A phenylalanine sits in the middle of a helical face of this hemerythrin domain-containing protein, with leucines and histidines around it and acidic residues farther out. That face is the target for an 80-residue minibinder with two helices, the second of which makes most of the starting contacts.

Target sequence: MRDLRTHCLTFCSALTTHHTGEDDTAFPVLAAEFPDLRPVLEELRRDHVQVAALMRSLETLLSDDSPPDRDVRTELDTLSALLESHFTYEEKRIATALDSLPPSTWTTPTFLNP

Starting binder: MRERFRRARARLRELREEYREISDEYKRERRRIRRRGGSDSDEIVALLELFYELFGMFLGHEMRLQGRRIRKLERFFRRR

Structure prediction before any mutation:
Amino acid sequence: MRDLRTHCLTFCSALTTHHTGEDDTAFPVLAAEFPDLRPVLEELRRDHVQVAALMRSLETLLSDDSPPDRDVRTELDTLSALLESHFTYEEKRIATALDSLPPSTWTTPTFLNP
Amino acid sequence: MRERFRRARARLRELREEYREISDEYKRERRRIRRRGGSDSDEIVALLELFYELFGMFLGHEMRLQGRRIRKLERFFRRR
């Protein structure tokens, strides 16, 4: 059980950092430079809210010494499906726009990993 | 532009290394859980595998983004 919790916390921390960087920096820059992408960016932000809720649920389900149960698997399956759809949509709709921005605009580690 | 290219390639190498490290860690943890035994070891291994798949999906996403950037920059440097 503790091993599962450790993996959960590691994954959730990394993904939160990634989404926070998008929400706080990359997506605002894209919205300013590519106004037509604003509806797409809003959909991606809504996904980030759902992902955060699932991650919190997983952390709660794994927070004690109890054996894992069916709810953990269900939440992991849901998170997996959501992330697969989310990453596919992001790559299809905004990856080219991200590549066109200067590195100092969205890839600089000053907000993710200085 | 050369600096951006070097950084993207270095980042892709880092991501590939992280993927290998996570895969190796999963295999070690799976062996440890199975050796320890217990009535729930098969279910714990199945859940651990799902976490590994999530890590792989996230890192795969990151690697695809870096790969796109590298290919775009390669095309830029080939123009004359």

Nothing here is measured in a lab: every structure and outcome is a computational prediction. Each trial changes the binder and is compared with the current lead, initially the starting design. Changed residues always belong to the binder, and the partners they touch belong to the target.

Problem: What does E25M/E43I/M57I/R64Q do? Binder Met57 lies against target Ser80, Leu83, Glu84 and Phe87, Arg64 forms a salt bridge with Glu91, and the two replaced glutamates only graze the target.

Solution: It scores level with the current lead and is dropped. Met25 and Ile43 meet target His7 and Pro68, while Ile57 loses Glu84 and Gln64 gives up the salt bridge. Gains and losses may cancel.

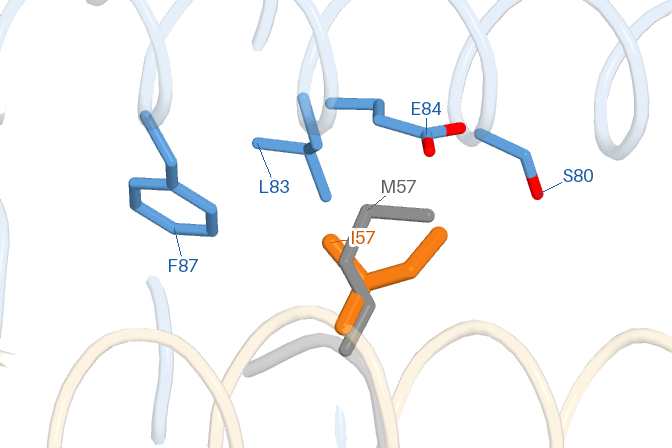
M57I, with the old side chain gray, the new one orange, and target Ser80, Leu83, Glu84 and Phe87 blue. Dashes in these pictures mark polar contacts in a single prediction; the description keeps to bonds found in a majority of the models.

Problem: Binder Phe51 sits among target Leu4, His7, Cys8, Leu62 and Leu76, and Phe55 covers Thr10 and Phe11. How does F51L/F55Y fare?

Solution: The two designs score about the same, so the lead stays. Leu51 trades the target leucines for Phe11, and Tyr55 hydrogen-bonds to the His7 backbone, perhaps compensating.

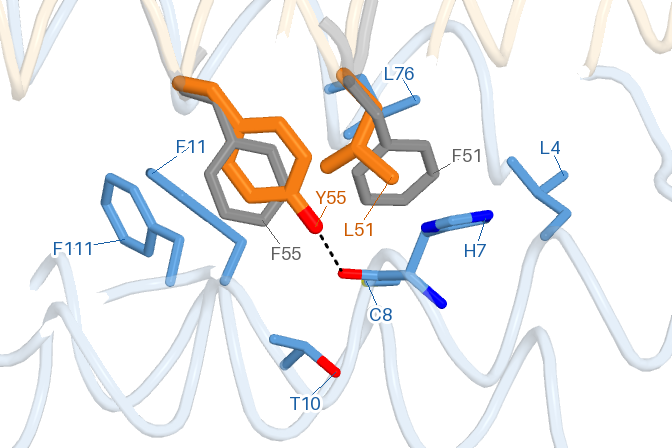
F51L/F55Y beside target Leu4, His7, Cys8, Thr10 and Phe11.

Problem: What about R4F/E43R/F51M/M57R? Binder Arg4 and Glu43 are peripheral, whereas Phe51 occupies the target's leucine pocket and Met57 covers its Leu83 and Phe87.

Solution: This scores below the current lead. The binder shifts, and although Arg43 and Arg57 form salt bridges with target Asp69 and Glu84, Arg57 leaves Leu83 and Phe87 and Met51 loses Leu62. The charge pairs probably cannot repay the lost hydrophobic packing.

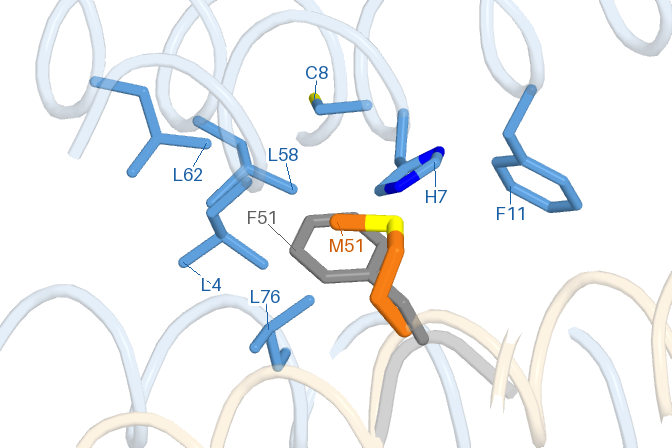
F51M among target Leu4, His7, Cys8, Leu62 and Leu76.

Problem: Where does A46M/F51Y/L65G/R68Y land? Besides Phe51 in its pocket, it replaces Ala46 near target Arg73, Leu65 on Ala95, and Arg68, which pairs with Asp99.

Solution: It scores on a par with the lead and is not kept. In a shifted pose, Met46 reaches target Arg73 and Tyr68 hydrogen-bonds to Asp99, possibly offsetting Tyr51's withdrawal from the leucines and Gly65's lack of contact.

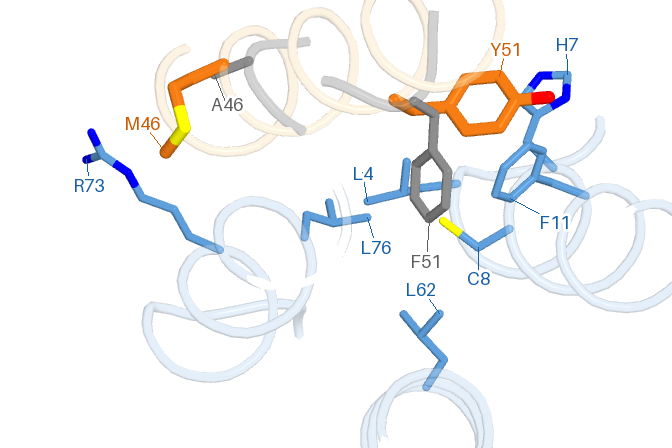
A46M/F51Y with target Leu4, His7, Cys8 and Arg73.

Problem: Binder Leu47 nestles against target Leu4, Pro68, Val72 and Arg73, while Arg4 skims Asp99 and Leu101. Does R4N/L47V matter?

Solution: The score hardly moves, and the lead stands. Asn4 has no lasting partner, and Val47 keeps the leucine's neighbors, suggesting that a smaller hydrophobic side chain suffices there.

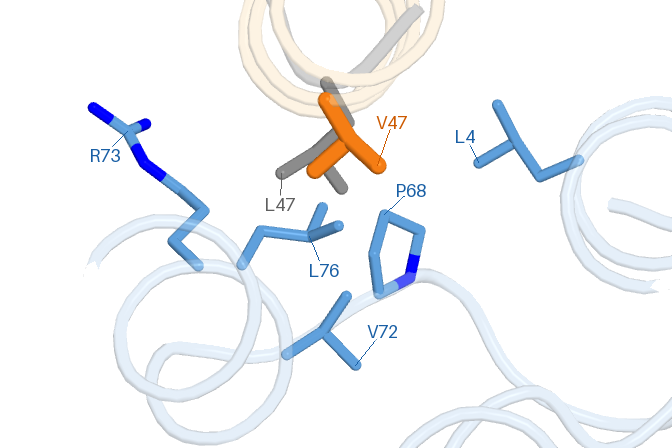
L47V against target Leu4, Pro68, Val72 and Arg73.

Problem: What follows from E43N/I44L? Binder Glu43 hovers near target Pro68 and Asp69, and Ile44 rests on Leu4 and Pro68.

Solution: The variant scores even with the lead and is set aside. Asn43 hydrogen-bonds to target Arg73 and the Pro68 backbone, and Leu44 adds target Met1. Binder Leu48 loses Leu4, however, so this may amount to a rearrangement at the edge.

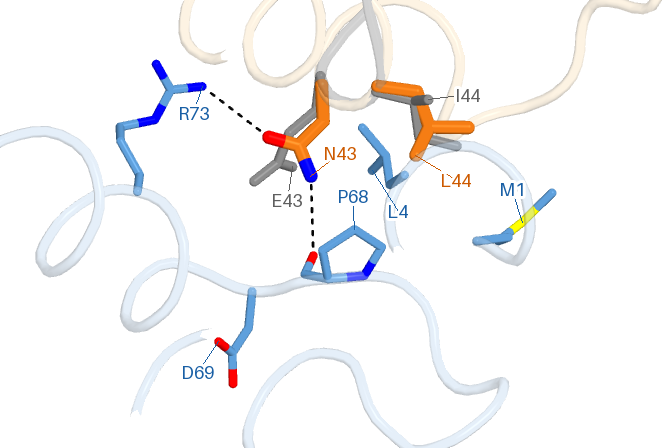
E43N/I44L near target Met1, Leu4, Pro68 and Arg73.

Problem: How does L47M/F51L/F55L/R68W compare? The three original hydrophobic residues span the target from Pro68 through the leucine pocket to Phe11, and Arg68 holds target Asp99.

Solution: It scores about equal, leaving the lead in place. The binder moves, Met47 adds target Leu76 and Trp68 finds Leu98 and Phe111, while Leu51 loses the pocket's leucines and Leu55 loses Thr10. Packing seems to be merely redistributed.

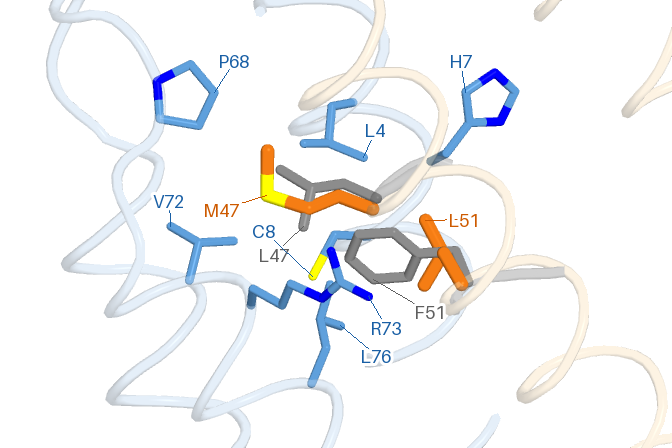
L47M/F51L with target Leu4, His7, Pro68, Val72 and Leu76.

Problem: Binder Glu29 sits near target Asp3, another negative charge, and Phe58 touches Phe11, Ala14, Leu15, His18 and Phe87. What happens with E29S/F58L?

Solution: The pair scores above the current lead, and both changes carry forward. Ser29 rests against target Asp3 and hydrogen-bonds to His7. Leu58 exchanges Phe11 for Phe111, and binder Phe55 gains Ala14 and Leu112. Relief of charge repulsion and a better central fit are both plausible, but neither change is tested alone.

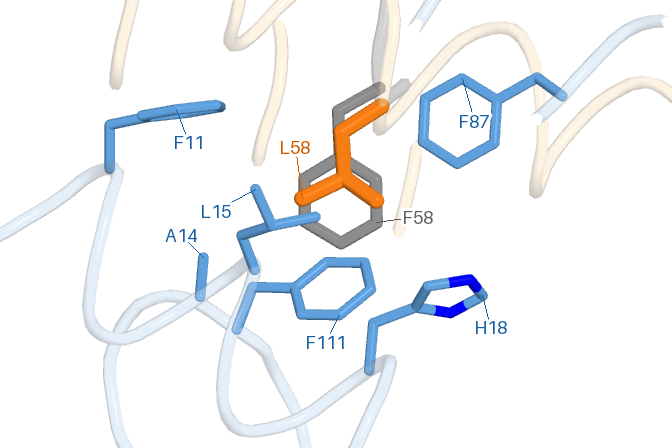
F58L among target Phe11, Ala14, Leu15, His18, Phe87 and Phe111.

Problem: What is the effect of E25Q/E62D? Binder Glu25 brushes target His7, and Glu62 hydrogen-bonds to His18 while touching Phe111.

Solution: With much the same score, it leaves the lead unchanged. Gln25 remains marginal and the shorter Asp62 still bonds to target His18, which may be why little differs.

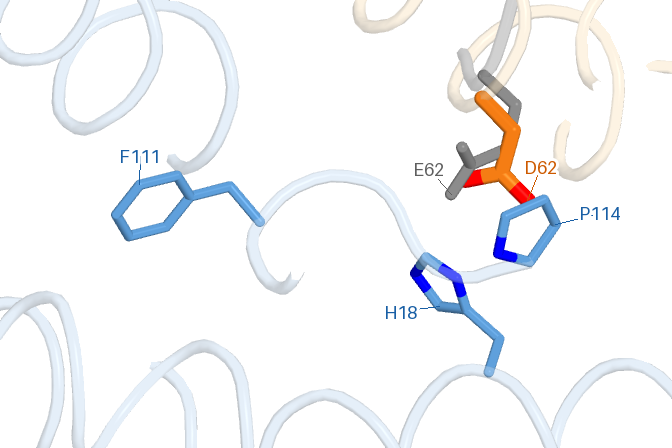
E62D beside target His18, Phe111 and Pro114.

Problem: Binder Arg7 touches target Pro103, Phe51 fills the leucine pocket, Leu58 lies by Leu15 and Phe87, and Glu62 bonds to His18. How does R7L/F51H/L58H/E62K do?

Solution: It scores below the lead. The pose shifts, Leu7 loses contact, and Lys62 turns to target Pro114. Both new histidines still touch the target, but burying polar rings in largely hydrophobic surroundings is a likely cost.

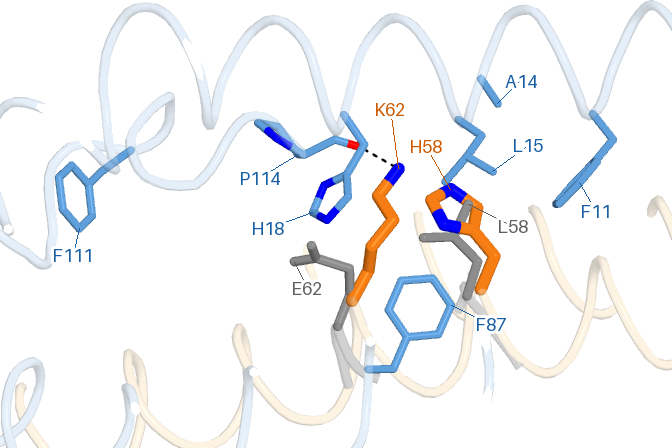
L58H/E62K with target Phe11, Leu15, His18, Phe87 and Pro114.

Problem: What comes of E14T/Y26L/F51Y/F55R? Binder Glu14 and Tyr26 scarcely reach the target, Phe51 sits in its pocket, and Phe55 spreads over target Thr10, Phe11, Ala14, Phe111 and Leu112.

Solution: The current lead survives, as this variant scores below it. The binder repositions, with Tyr51 retaining the pocket but Arg55 keeping only target Phe11. A charge on that hydrophobic patch is a reasonable suspect, though it is not isolated.

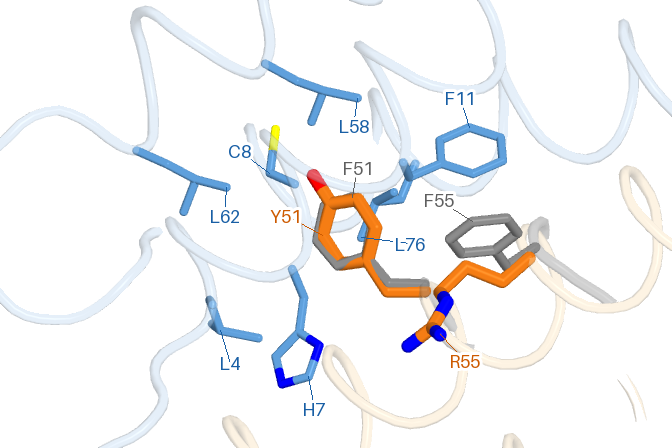
F51Y/F55R near target Leu4, His7, Phe11, Leu62 and Leu76.

Problem: Binder Arg11 hydrogen-bonds to target Thr108, and Arg68 engages Ala95, Thr96 and Asp99. What does R11K/R68Y bring?

Solution: The scores are roughly tied, and neither change is kept. In an altered pose, Lys11 has no steady partner and Tyr68 leans on target Glu91 and Ala95. The Asp99 salt bridge appears dispensable.

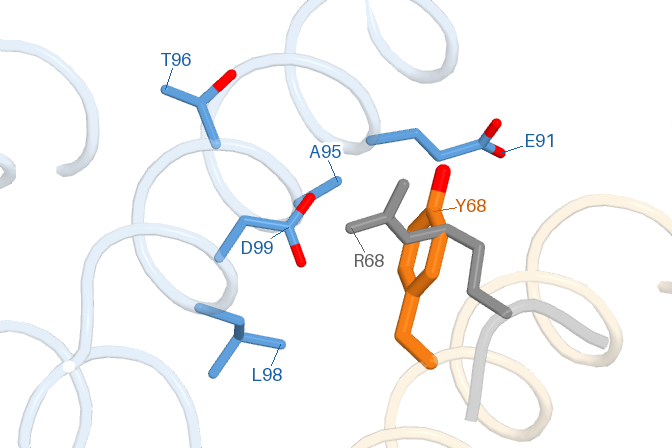
R68Y beside target Glu91, Ala95, Thr96 and Asp99.

Problem: How does A46S/F55Y/E62K/R69K turn out? Binder Ala46 is just within reach of target Arg73, Phe55 covers the Phe11 patch, Glu62 bonds to His18, and Arg69 rests on Trp106.

Solution: Scoring above the current lead, it takes over with all four changes. Ser46 hydrogen-bonds to target Arg73, Lys69 to the Trp106 backbone, and Lys62, through its own backbone, to Asn113. Tyr55 keeps target Thr10, Phe11 and Ala14. The new polar contacts may explain the gain, but credit belongs to the set, since F55Y and E62K each also appear in a trial that brings no improvement.

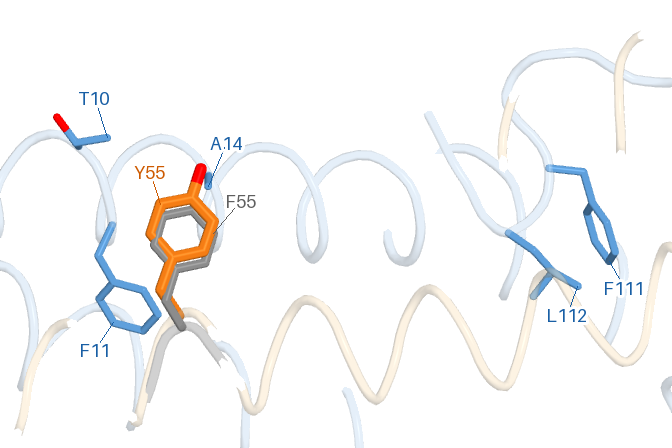
F55Y with target Thr10, Phe11, Ala14, Phe111 and Leu112.

Problem: Binder Ser29 bonds to target His7 and Leu50 touches Leu76, while Glu25 and Leu65 make only glancing contact. Where does E25V/S29K/L50P/L65Y stand?

Solution: It scores far below the lead. Lys29 loses the hydrogen bond, although Pro50 still meets target Leu76 and Tyr65 settles on Leu98 and Leu112. The contacts alone hardly explain so large a drop. Proline lacks the backbone hydrogen a helix needs, so it may destabilize the binder's second helix.

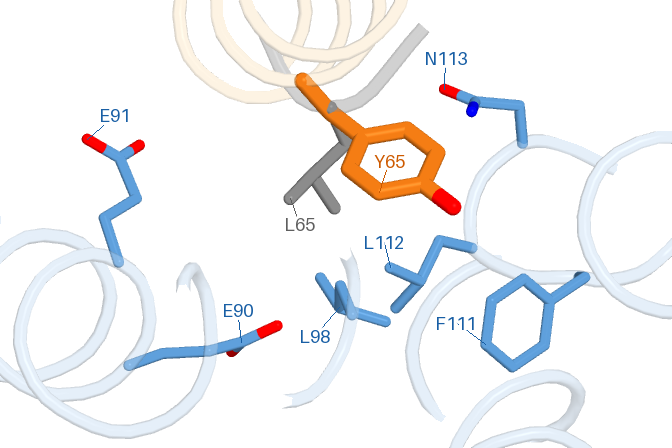
L65Y near target Glu90, Glu91, Leu98 and Leu112.

Problem: What about Y55L/R64H/Q66H/K69V? Binder Tyr55 covers target Thr10, Phe11 and Ala14, Arg64 pairs with Glu91, and Gln66 and Lys69 hydrogen-bond to Asn113 and Trp106.

Solution: The result scores far below the current lead. Leu55 touches only target Phe11, and the salt bridge and both hydrogen bonds vanish, though His66 bonds to the Leu112 backbone. Earlier trials tolerate leucine at 55 and loss of that salt bridge, so the damage may come from the loop contacts or from the combined losses.

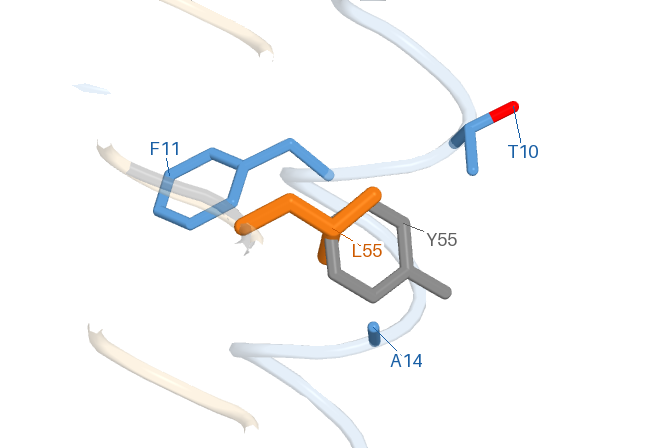
Y55L against target Thr10, Phe11 and Ala14.

Problem: Binder Leu54 contacts target Phe11, Leu79 and Ser80, while Lys72 touches Trp106 and bonds to the backbones of Asp99 and Leu101. What does L54T/K72G do?

Solution: It scores level with the lead, which is retained. Thr54 loses target Leu79 but hydrogen-bonds to Ser80, Gly72 nearly lets go, and several bonds to target Asn113 disappear. The contacts do not explain why these losses cost so little.

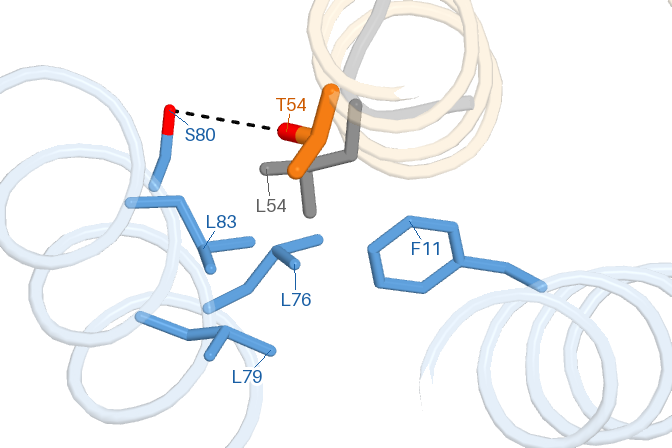
L54T among target Phe11, Leu76, Leu79, Ser80 and Leu83.

The best design overall is the one from the thirteenth trial, carrying E29S/A46S/F55Y/F58L/E62K/R69K. It scores far above the start, and its interface is predicted with confidence.

Final binder: MRERFRRARARLRELREEYREISDEYKRSRRRIRRRGGSDSDEIVSLLELFYELYGMLLGHKMRLQGRKIRKLERFFRRR

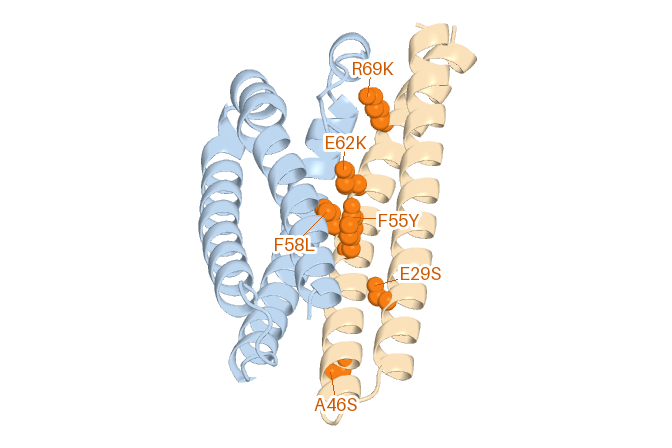
The final complex, with the target pale blue, the binder pale orange, and side chains that differ from the start as orange spheres.

For this target, the predictions favor a continuous hydrophobic stripe along the binder's second helix. Binder Leu47 and Phe51 cover the region around target Leu4, Leu54 and Tyr55 meet target Phe11, Met57 lies on target Leu83 and Phe87, and Leu58 fits by target Ala14 and Leu15. Size has some latitude: valine at 47, leucine at 51, threonine at 54 and isoleucine at 57 all appear in designs that hold level.

Around that stripe, the predictions favor polar partners. Small hydrogen-bonding side chains at binder positions 29 and 46 suit target His7 and Arg73. Binder His61 and Arg64 engage target Glu91, and long polar side chains at 62, 66 and 69 reach target Asn113 and Trp106.

The cautions are inferences, because every trial combines changes. Predicted binding is poorer in designs with arginine at binder position 55 or 57, histidines at 51 and 58, proline within the second helix, or several of the polar contacts at 64, 66 and 69 replaced together. An acidic side chain facing target Asp3 is probably also best avoided.